# An antibody Fv against an Enterococcus faecalis Ltp family lipoprotein

## The starting interface

The starting design was an antibody Fv modelled against an Ltp family lipoprotein from Enterococcus faecalis, possibly one domain of it. All structures and binding effects here were computed, not measured.

Target sequence: MEYTNAKIKAEEYINHSSFSKISLYKQLQYEKFSDEAANFAVENISTNWNKQAVNKAKEYMESMDISKEKLKDQLLYEGFTDSEITYALNNI

Starting design: VH: EVQLQQSGPELVRPGASMKISCKASGYTFTDSSMNWVKQSHGKNLEWIGLIYPIFAITSYNQKFKGKATLTVDKSSSTAYMELLSLTSEDSAVYYCARVKNVFDPGGNSMYWGQGTTLTVSS VL: QAVVTQESALTTSPGETVTLTCRSSTGFGGRRPYANWVQEKPDHLFTGLIGGTSNRSPGVPARFSGSLIGDKAALTITGAQTEDEAIYFCALLYLGGAVFGGGTKLTVL

Modelled complex:
């Protein structure tokens, strides 16, 4: 039940915003889910983490005047992997 | 209390590889990132990379890609850094450092290991 | 990627107030990394002093404080002591990385 509730919550988050795998895990811990439930949710959620990086990059571009260099810095801050950041920068 | 115990000093030959260990205690190993830092000549700090033990997700400073490889053993709460193809430029003190959550201002304290001195004899 | 700039050296005297500064090319707060301050004492002893720009780590003496002054982060030591002679690093910590400044060598005479 906790595991199912954590997954439902994770799905709600990615439907309303964009997350890296690490940042979503940290968000579920903030919601007081156990480490095991947060891990289950993040590992079993159906999402494309490259697309999450693209969407977060677009979010930054829409909200501020940002260079590609600063955009890479912000995506690192959000916890995206090097491959996800590379993908995002090549698809915006 | 958070403690990071690193493996002891190493003297190695050029071209060799070596692995530094960092055993963590006093916190949940999987709730934090483990960072690795190089200090040359007792002053400049260079971030090498990090690993999130929960998913074994790594991120590297571009300068150290191909030089350093980060791994963990969750069952022993130990992080490892392997350095490859050693040269005299790799002689330095290496630290592991735990970071819990960069988004929480109150929880963002760094906790450091004691350092591991690496000497690459030429 | 962000560049972190600090004074290379500062000198103070016991009992004086000294302020170290840290500039980040990407700024602080909000959607940006907080400033973090780390102390290195001469025996390779690294201690996290300040996280989240202004939050003292547990066990850190009250004479250490962190703040923002304009677009810079600041570490202020109110009533410096001789044992405060050390190197002080400003760090930006990201979920995906970290950047260190060059460090400020503080001498207390």
């Amino acid at each position: 039940m906790e595991y199912t509730n954590a997954k439902i919550k994770a799905e709600e988050y990615i439907n309303h915003s964009s997350f890296s795998k690490i940042s979503l895990y940290k968000q579920l811990q903030y919601e007081k889910f156990s480490d095991e439930a947060a891990n289950f949710a993040v590992e079993n959620i159906s999402t494309n983490w490259n697309k999450q990086a693209v969407n977060k990059a677009k979010e930054y571009m829409e909200s501020m005047d940002i260079s590609k260099e600063k955009l890479k810095d912000q995506l690192l801050y959000e916890g995206f992997t090097d491959s996800e950041i590379t993908y995002a920068l090549n698809n915006i | 209390e958070v403690q990071l115990q690193q493996s002891g000093p190493e003297l190695v030959r050029p071209g060799a590889s070596m692995k530094i260990s960092c055993k963590a205690s006093g916190y949940t190993f999987t709730d934090s990132s483990m960072n690795w830092v190089k200090q040359s000549h007792g002053k400049n700090l260079e971030w090498i990379g990090l690993i999130y033990p929960i998913f074994a997700i790594t991120s590297y400073n571009q300068k150290f890609k191909g030089k350093a490889t980060l791994t963990v053993d969750k069952s022993s709460s130990t992080a490892y850094m392997e350095l490859l193809s050693l040269t005299s430029e790799d002689s330095a003190v290496y630290y592991c450092a735990r970071v819990k959550n960069v988004f929480d201002p109150g929880g963002n304290s760094m906790y450091w290991g004691q350092g591991t001195t690496l000497t690459v004899s030429s | 990627q962000a560049v972190v700039t600090q004074e290379s050296a500062l000198t103070t005297s016991p009992g004086e107030t000294v302020t170290l500064t840290c500039r980040s090319s990407t700024g602080f707060g909000g959607r940006r990394p907080y400033a973090n301050w780390v102390q290195e004492k001469p025996d390779h002893l690294f201690t996290g002093l300040i996280g989240g720009t202004s939050n003292r780590s547990p066990g850190v003496p009250a004479r250490f404080s962190g703040s923002l002054i304009g677009d810079k982060a600041a570490l202020t030591i109110t009533g410096a002591q001789t044992e405060d002679e050390a190197i002080y690093f400003c760090a930006l910590l990201y979920l995906g990385g970290a950047v260190f400044g060059g460090g400020t060598k503080l001498t207390v005479l």

H: and L: mark the binder's heavy and light chains, and unprefixed residues belong to the target. Numbering runs sequentially along each chain. The parent sequence is the best design at the time.

The Fv sat on a mostly helical surface. In CDR-H2, H:Tyr52, H:Ile54, H:Phe55 and H:Ile57 covered a patch around Ile22 and Tyr25. In CDR-L3, L:Tyr94 lay against Asp73, Leu76 and Tyr77, while L:Leu95 and L:Gly96 formed backbone-to-backbone hydrogen bonds with Tyr77 and Leu76, respectively. CDR-L1 reached Tyr60, Asp73 and Tyr77, and CDR-H1 and CDR-H3 met at Lys26.

## CDR-L3 and CDR-H2 near Leu76

The first variant was L:Leu95Trp; relative to the starting design, predicted binding deteriorated sharply. The leucine had nestled among Ile22, Ser23, Glu78 and Gly79. With tryptophan the complex could not be modelled reliably, so the indole may have been too large for this recess.

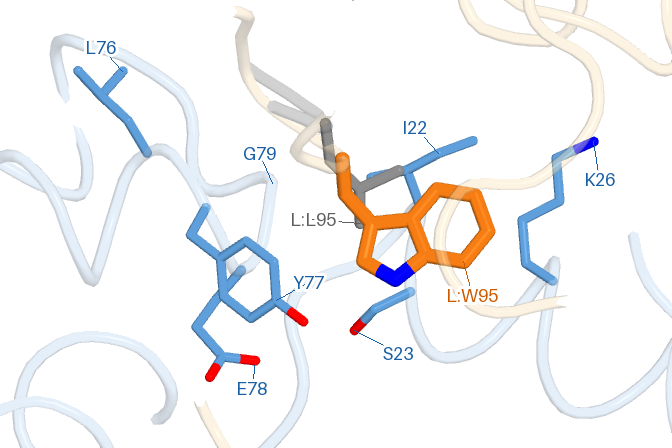
L:Leu95Trp near Ile22, Ser23, Glu78 and Gly79, with the old side chain gray, the new one orange and target residues blue. Here and below, any dashes link polar atoms that lie close in one sampled model; the text follows the consensus of the predictions, so the two can differ.

Once H:Ser59Lys was in the sequence, computed affinity was lower. The serine had only grazed Leu76 and Asp82. Although lysine could in principle pair with Asp82, the variant had no dependable placement, leaving the cause unclear.

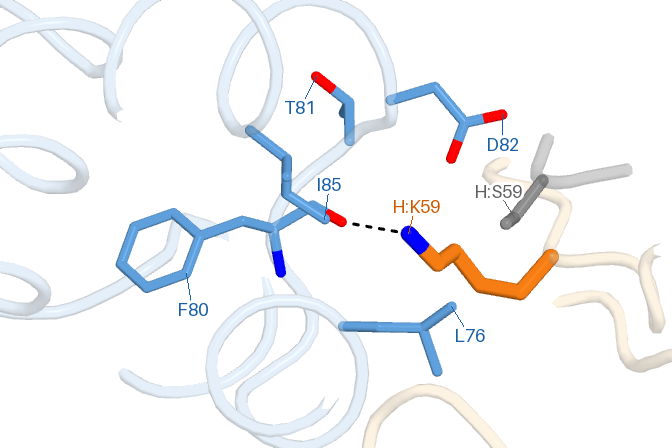
H:Ser59Lys beside Leu76, Thr81 and Asp82.

## The heavy-chain loops around Lys26

With H:Ser32Thr applied, modelled binding was enhanced, and this became the parent sequence. The serine had brushed Lys26, whereas threonine made no lasting contact. Lys26 lost backbone hydrogen bonds with H:Asp31 and H:Lys100 but gained packing from L:Leu95, and H:Asp31 came near the like-charged Asp35. These mixed shifts did not explain the gain.

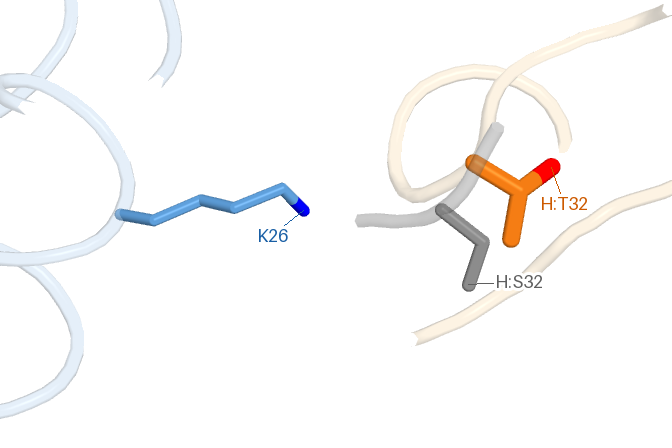
H:Ser32Thr next to Lys26.

Relative to the parent sequence, H:Ile57Ala/H:Phe103Pro was predicted to bind far worse. The isoleucine had rested on Lys21 and the phenylalanine on Tyr77, and no reliable binding mode remained. Lost nonpolar surface or proline's restriction of the loop could have been responsible.

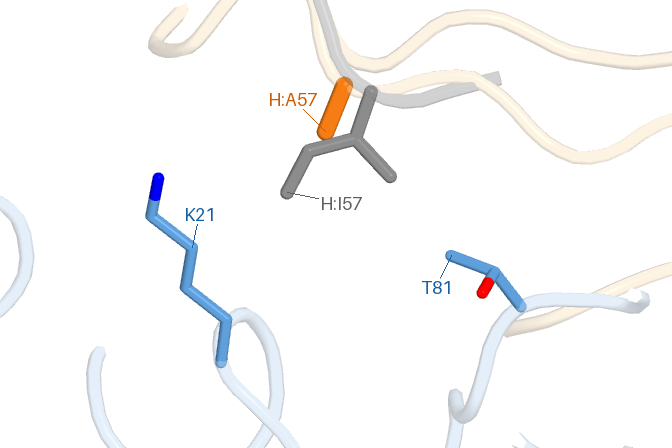
H:Ile57Ala with Lys21 and Thr81.

When H:Asn101Phe was present, the binder's predicted hold tightened, and the mutation was kept. The asparagine had no stable contact, and the new ring only skimmed Lys26, while H:Phe103 and L:Pro33 came off Tyr77. The ring may have reshaped CDR-H3, but the contacts offered no clear reason.

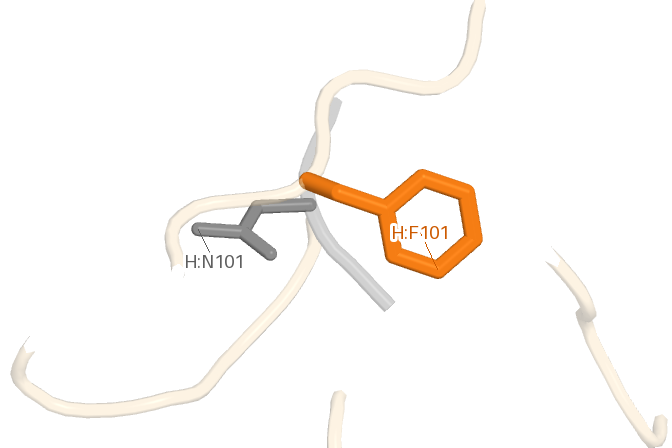
H:Asn101Phe, with no target residue close enough to draw.

The next variant was H:Gly106Lys; against the parent sequence, computed binding deteriorated. Neither residue engaged the target steadily, though a hydrogen bond from L:Ser25 to Glu69 disappeared. The effect was presumably indirect, perhaps through the loss of glycine's flexibility.

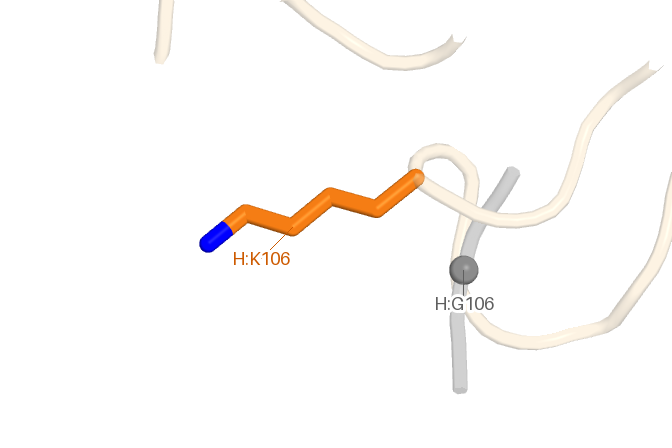
H:Gly106Lys, with no target residue within drawing range.

Once H:Asp104Leu was introduced, predicted affinity was much lower. Unlike the aspartate, leucine leaned on Lys26, but H:Ile54 left Asn39 and L:Ser25 lost its bond to Glu69. The new contact may have shifted the Fv, or a negative charge near Lys26 may have been useful.

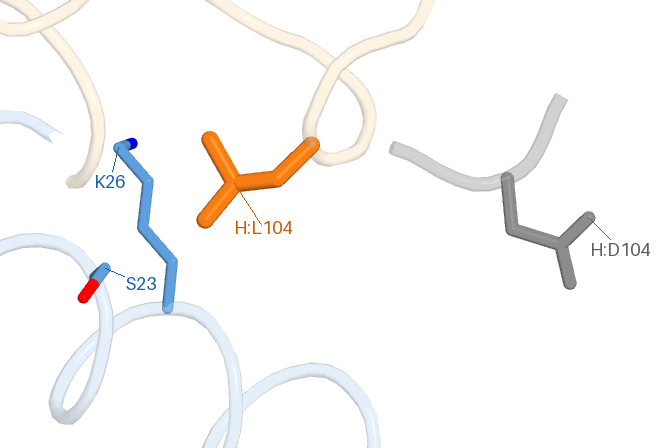
H:Asp104Leu near Ser23 and Lys26, with the old binder laid onto the new pose.

## The light-chain loops around Tyr77

With L:Arg31Lys/L:Arg32Lys/L:Leu95Phe applied, expected binding was greatly reduced. L:Arg31 had grazed Tyr77, L:Arg32 had hydrogen-bonded to it and lain against it, and L:Leu95 had contacted Glu78 and Gly79. The variant could not be placed with confidence. No mutation was isolated, but the result echoed the earlier aromatic replacement of L:Leu95.

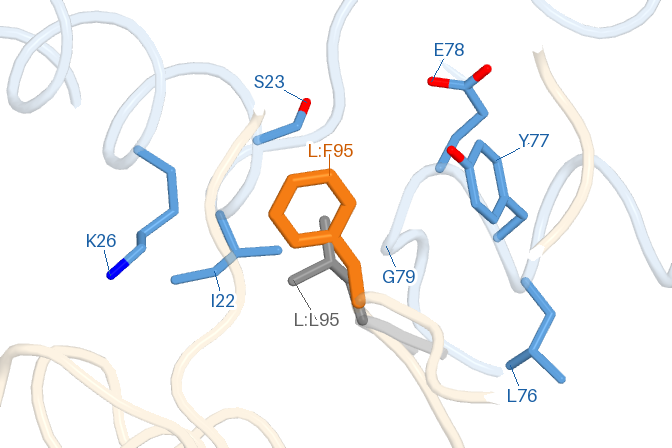
L:Leu95Phe among Ile22, Lys26, Glu78 and Gly79.

Relative to the parent sequence, H:Pro105Leu/L:Arg32Gly/L:Gly96Met was predicted to bind better, and all three were carried forward. L:Met96 kept the backbone bond to Leu76 and laid its flexible, nonpolar side chain across Leu76, Gly79, Phe80 and Thr81. L:Gly32 traded arginine's Tyr77 contacts for a backbone hydrogen bond with Lys70, while H:Leu105, like the proline, had no steady contact. L:Pro33 and the L:Leu95 backbone re-engaged Tyr77, and H:Ser59 let go of Thr81 and Asp82. The methionine's packing was a plausible contributor but was never tested alone.

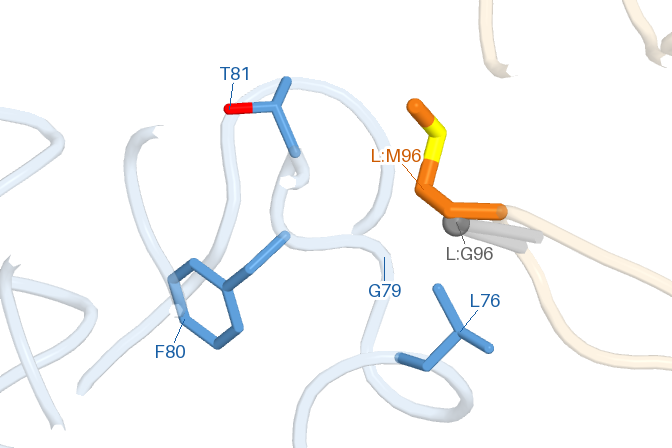
L:Gly96Met against Leu76, Gly79, Phe80 and Thr81.

When H:Phe103Ala/L:Arg31Phe was present, the modelled hold stayed about the same, and the parent sequence was retained. L:Phe31 settled on Tyr60 and Met64, replacing arginine's glancing contacts. H:Ala103 brushed Tyr30, whereas the phenylalanine had no steady partner at this stage. The effects may have been small or may have cancelled.

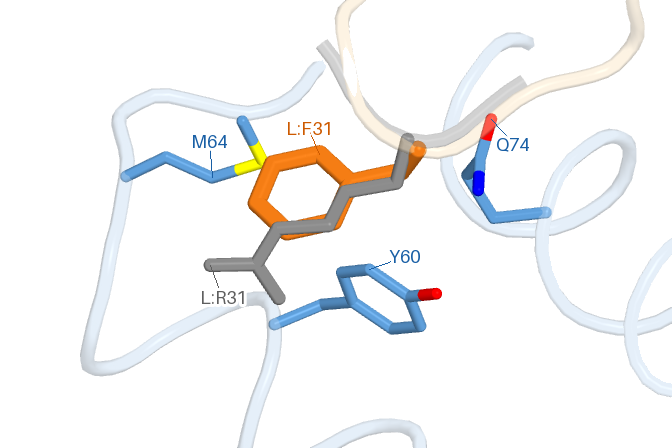
L:Arg31Phe with Tyr60, Met64 and Gln74.

For the variant L:Gly32Lys, predicted binding deteriorated relative to the parent sequence. The backbone hydrogen bond moved from Lys70 to Tyr77. L:Arg31 gained contacts with Tyr60 and Gln74, but Asp73 lost its packing with L:Thr26 and its hydrogen bond with L:Tyr94, and L:Leu95 left Lys26. A long side chain here may have displaced the light-chain loops.

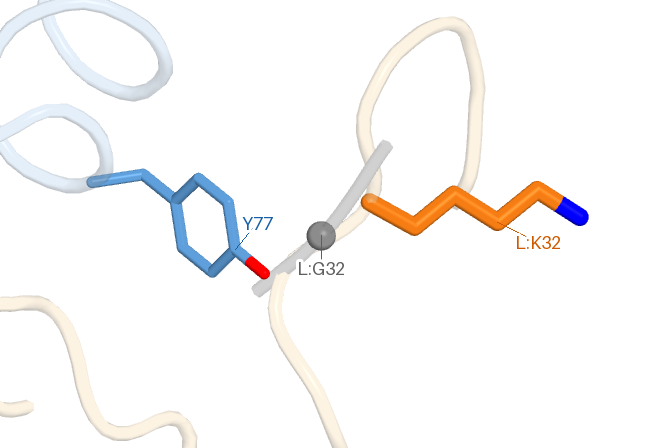
L:Gly32Lys beside Tyr77.

## The Tyr25 patch and the Tyr77 patch

Once H:Ile54Thr/L:Pro33Gln was in the sequence, computed affinity was far lower. Threonine stayed against Tyr25 and Asn39 and added a hydrogen bond to Tyr25. Glutamine exchanged proline's packing on Tyr77 for a hydrogen bond to Gln74, while backbone bonds from L:Thr26 to Lys70 and L:Leu95 to Tyr77 were lost. The new polar bonds, which compete with water, apparently did not compensate.

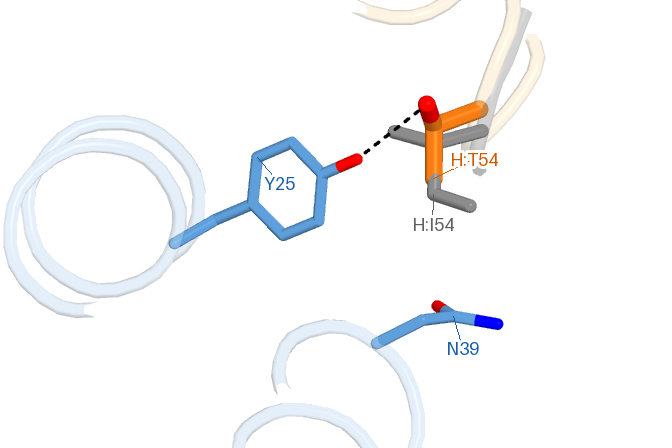
H:Ile54Thr with Tyr25 and Asn39.

With H:Ile54Val/L:Leu93Tyr applied, predicted binding was enhanced, and both mutations entered the parent sequence. Valine preserved the packing on Tyr25 and Asn39, and L:Tyr93, like the leucine, only skimmed Tyr77. H:Phe55 gained Asn39, L:Arg31 gained Tyr60, and L:Leu95 met Ile22 as H:Ile57 left it. The smaller valine may have allowed a closer fit, or the tyrosine may have supported the light-chain loops.

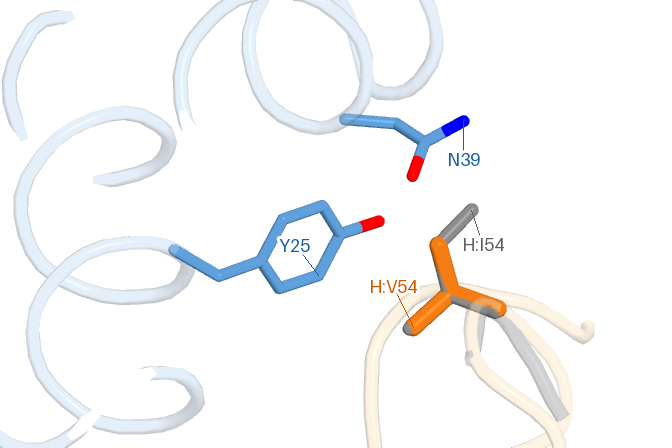
H:Ile54Val with Tyr25 and Asn39.

Relative to the parent sequence, L:Tyr94Gly was expected to bind far worse. The tyrosine had hydrogen-bonded to Asp73 and covered Asp73, Leu76 and Tyr77, whereas glycine scarcely reached Tyr77. Heavy-chain contacts with Tyr30, Asp35 and Asn39 also vanished, suggesting that the ring helped position the whole Fv.

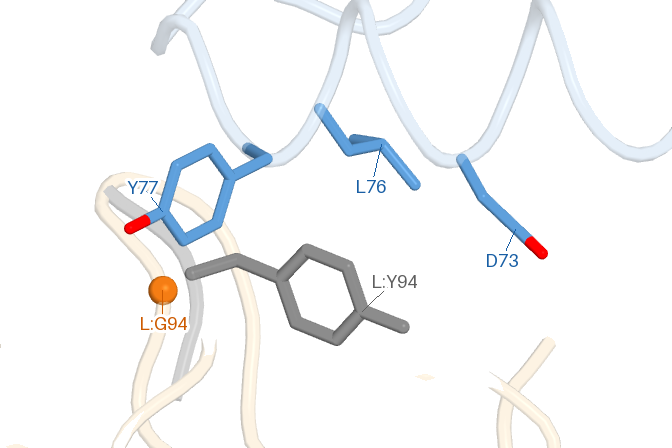
L:Tyr94Gly facing Asp73, Leu76 and Tyr77.

When H:Phe55Thr/H:Phe103Tyr/L:Arg31Asn was present, the predicted hold loosened. H:Phe55 had spanned Lys21, Ile22, Tyr25, Asn39, Val42 and Glu43, of which threonine kept only Tyr25. H:Phe103 had by then settled on Lys26, Gln27 and Tyr30, but tyrosine found no stable contact. L:Asn31 stayed on Tyr60 and swapped a hydrogen bond to Ser63 for a backbone one with Gln74. Lost aromatic packing was a likely cause, although the mutations were not separated.

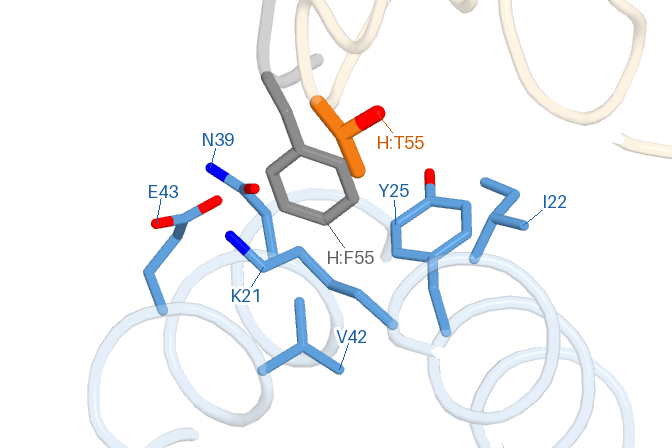
H:Phe55Thr with Lys21, Ile22, Tyr25, Asn39, Val42 and Glu43.

## The whole interface

The best design carried H:Ser32Thr/H:Ile54Val/H:Asn101Phe/H:Pro105Leu and L:Arg32Gly/L:Leu93Tyr/L:Gly96Met. It was predicted to bind far better than the start, with a confidently modelled interface.

Final design: VH: EVQLQQSGPELVRPGASMKISCKASGYTFTDTSMNWVKQSHGKNLEWIGLIYPVFAITSYNQKFKGKATLTVDKSSSTAYMELLSLTSEDSAVYYCARVKFVFDLGGNSMYWGQGTTLTVSS VL: QAVVTQESALTTSPGETVTLTCRSSTGFGGRGPYANWVQEKPDHLFTGLIGGTSNRSPGVPARFSGSLIGDKAALTITGAQTEDEAIYFCALYYLMGAVFGGGTKLTVL

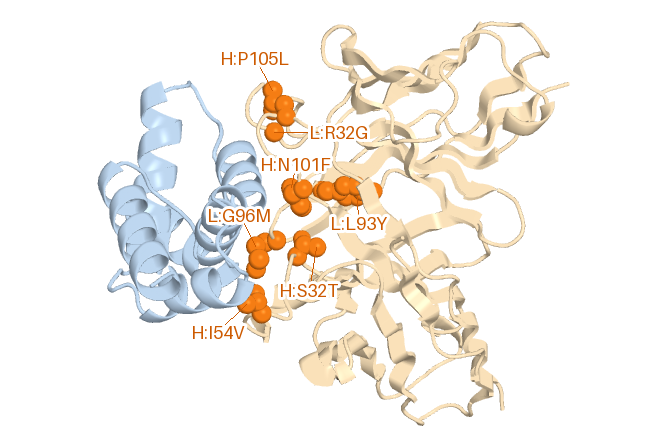
The final complex, with the target pale blue, the binder pale orange and side chains that differ from the start as orange spheres.

The predictions favored nonpolar packing on two patches. From Asp73 to Thr81, they favored tyrosine at L:94 for both packing and hydrogen bonding, leucine at L:95, and intact backbone bonds to Leu76 and Tyr77. Around Ile22 and Tyr25, they favored a broad aromatic ring at H:55 beside a compact aliphatic residue at H:54. That evidence came from combined mutations, as did the support for methionine at L:96 and tyrosine at L:93. Threonine at H:32 and phenylalanine at H:101 each improved predicted binding with little direct contact at first, though the latter finally rested on Lys26.

The predictions disfavored a bulky aromatic at L:95, removal of the L:94 side chain, leucine at H:104, and lysine at H:59, H:106 or L:32. A new local contact was a poor guide by itself, since several variants gained one while losing both established contacts and predicted affinity.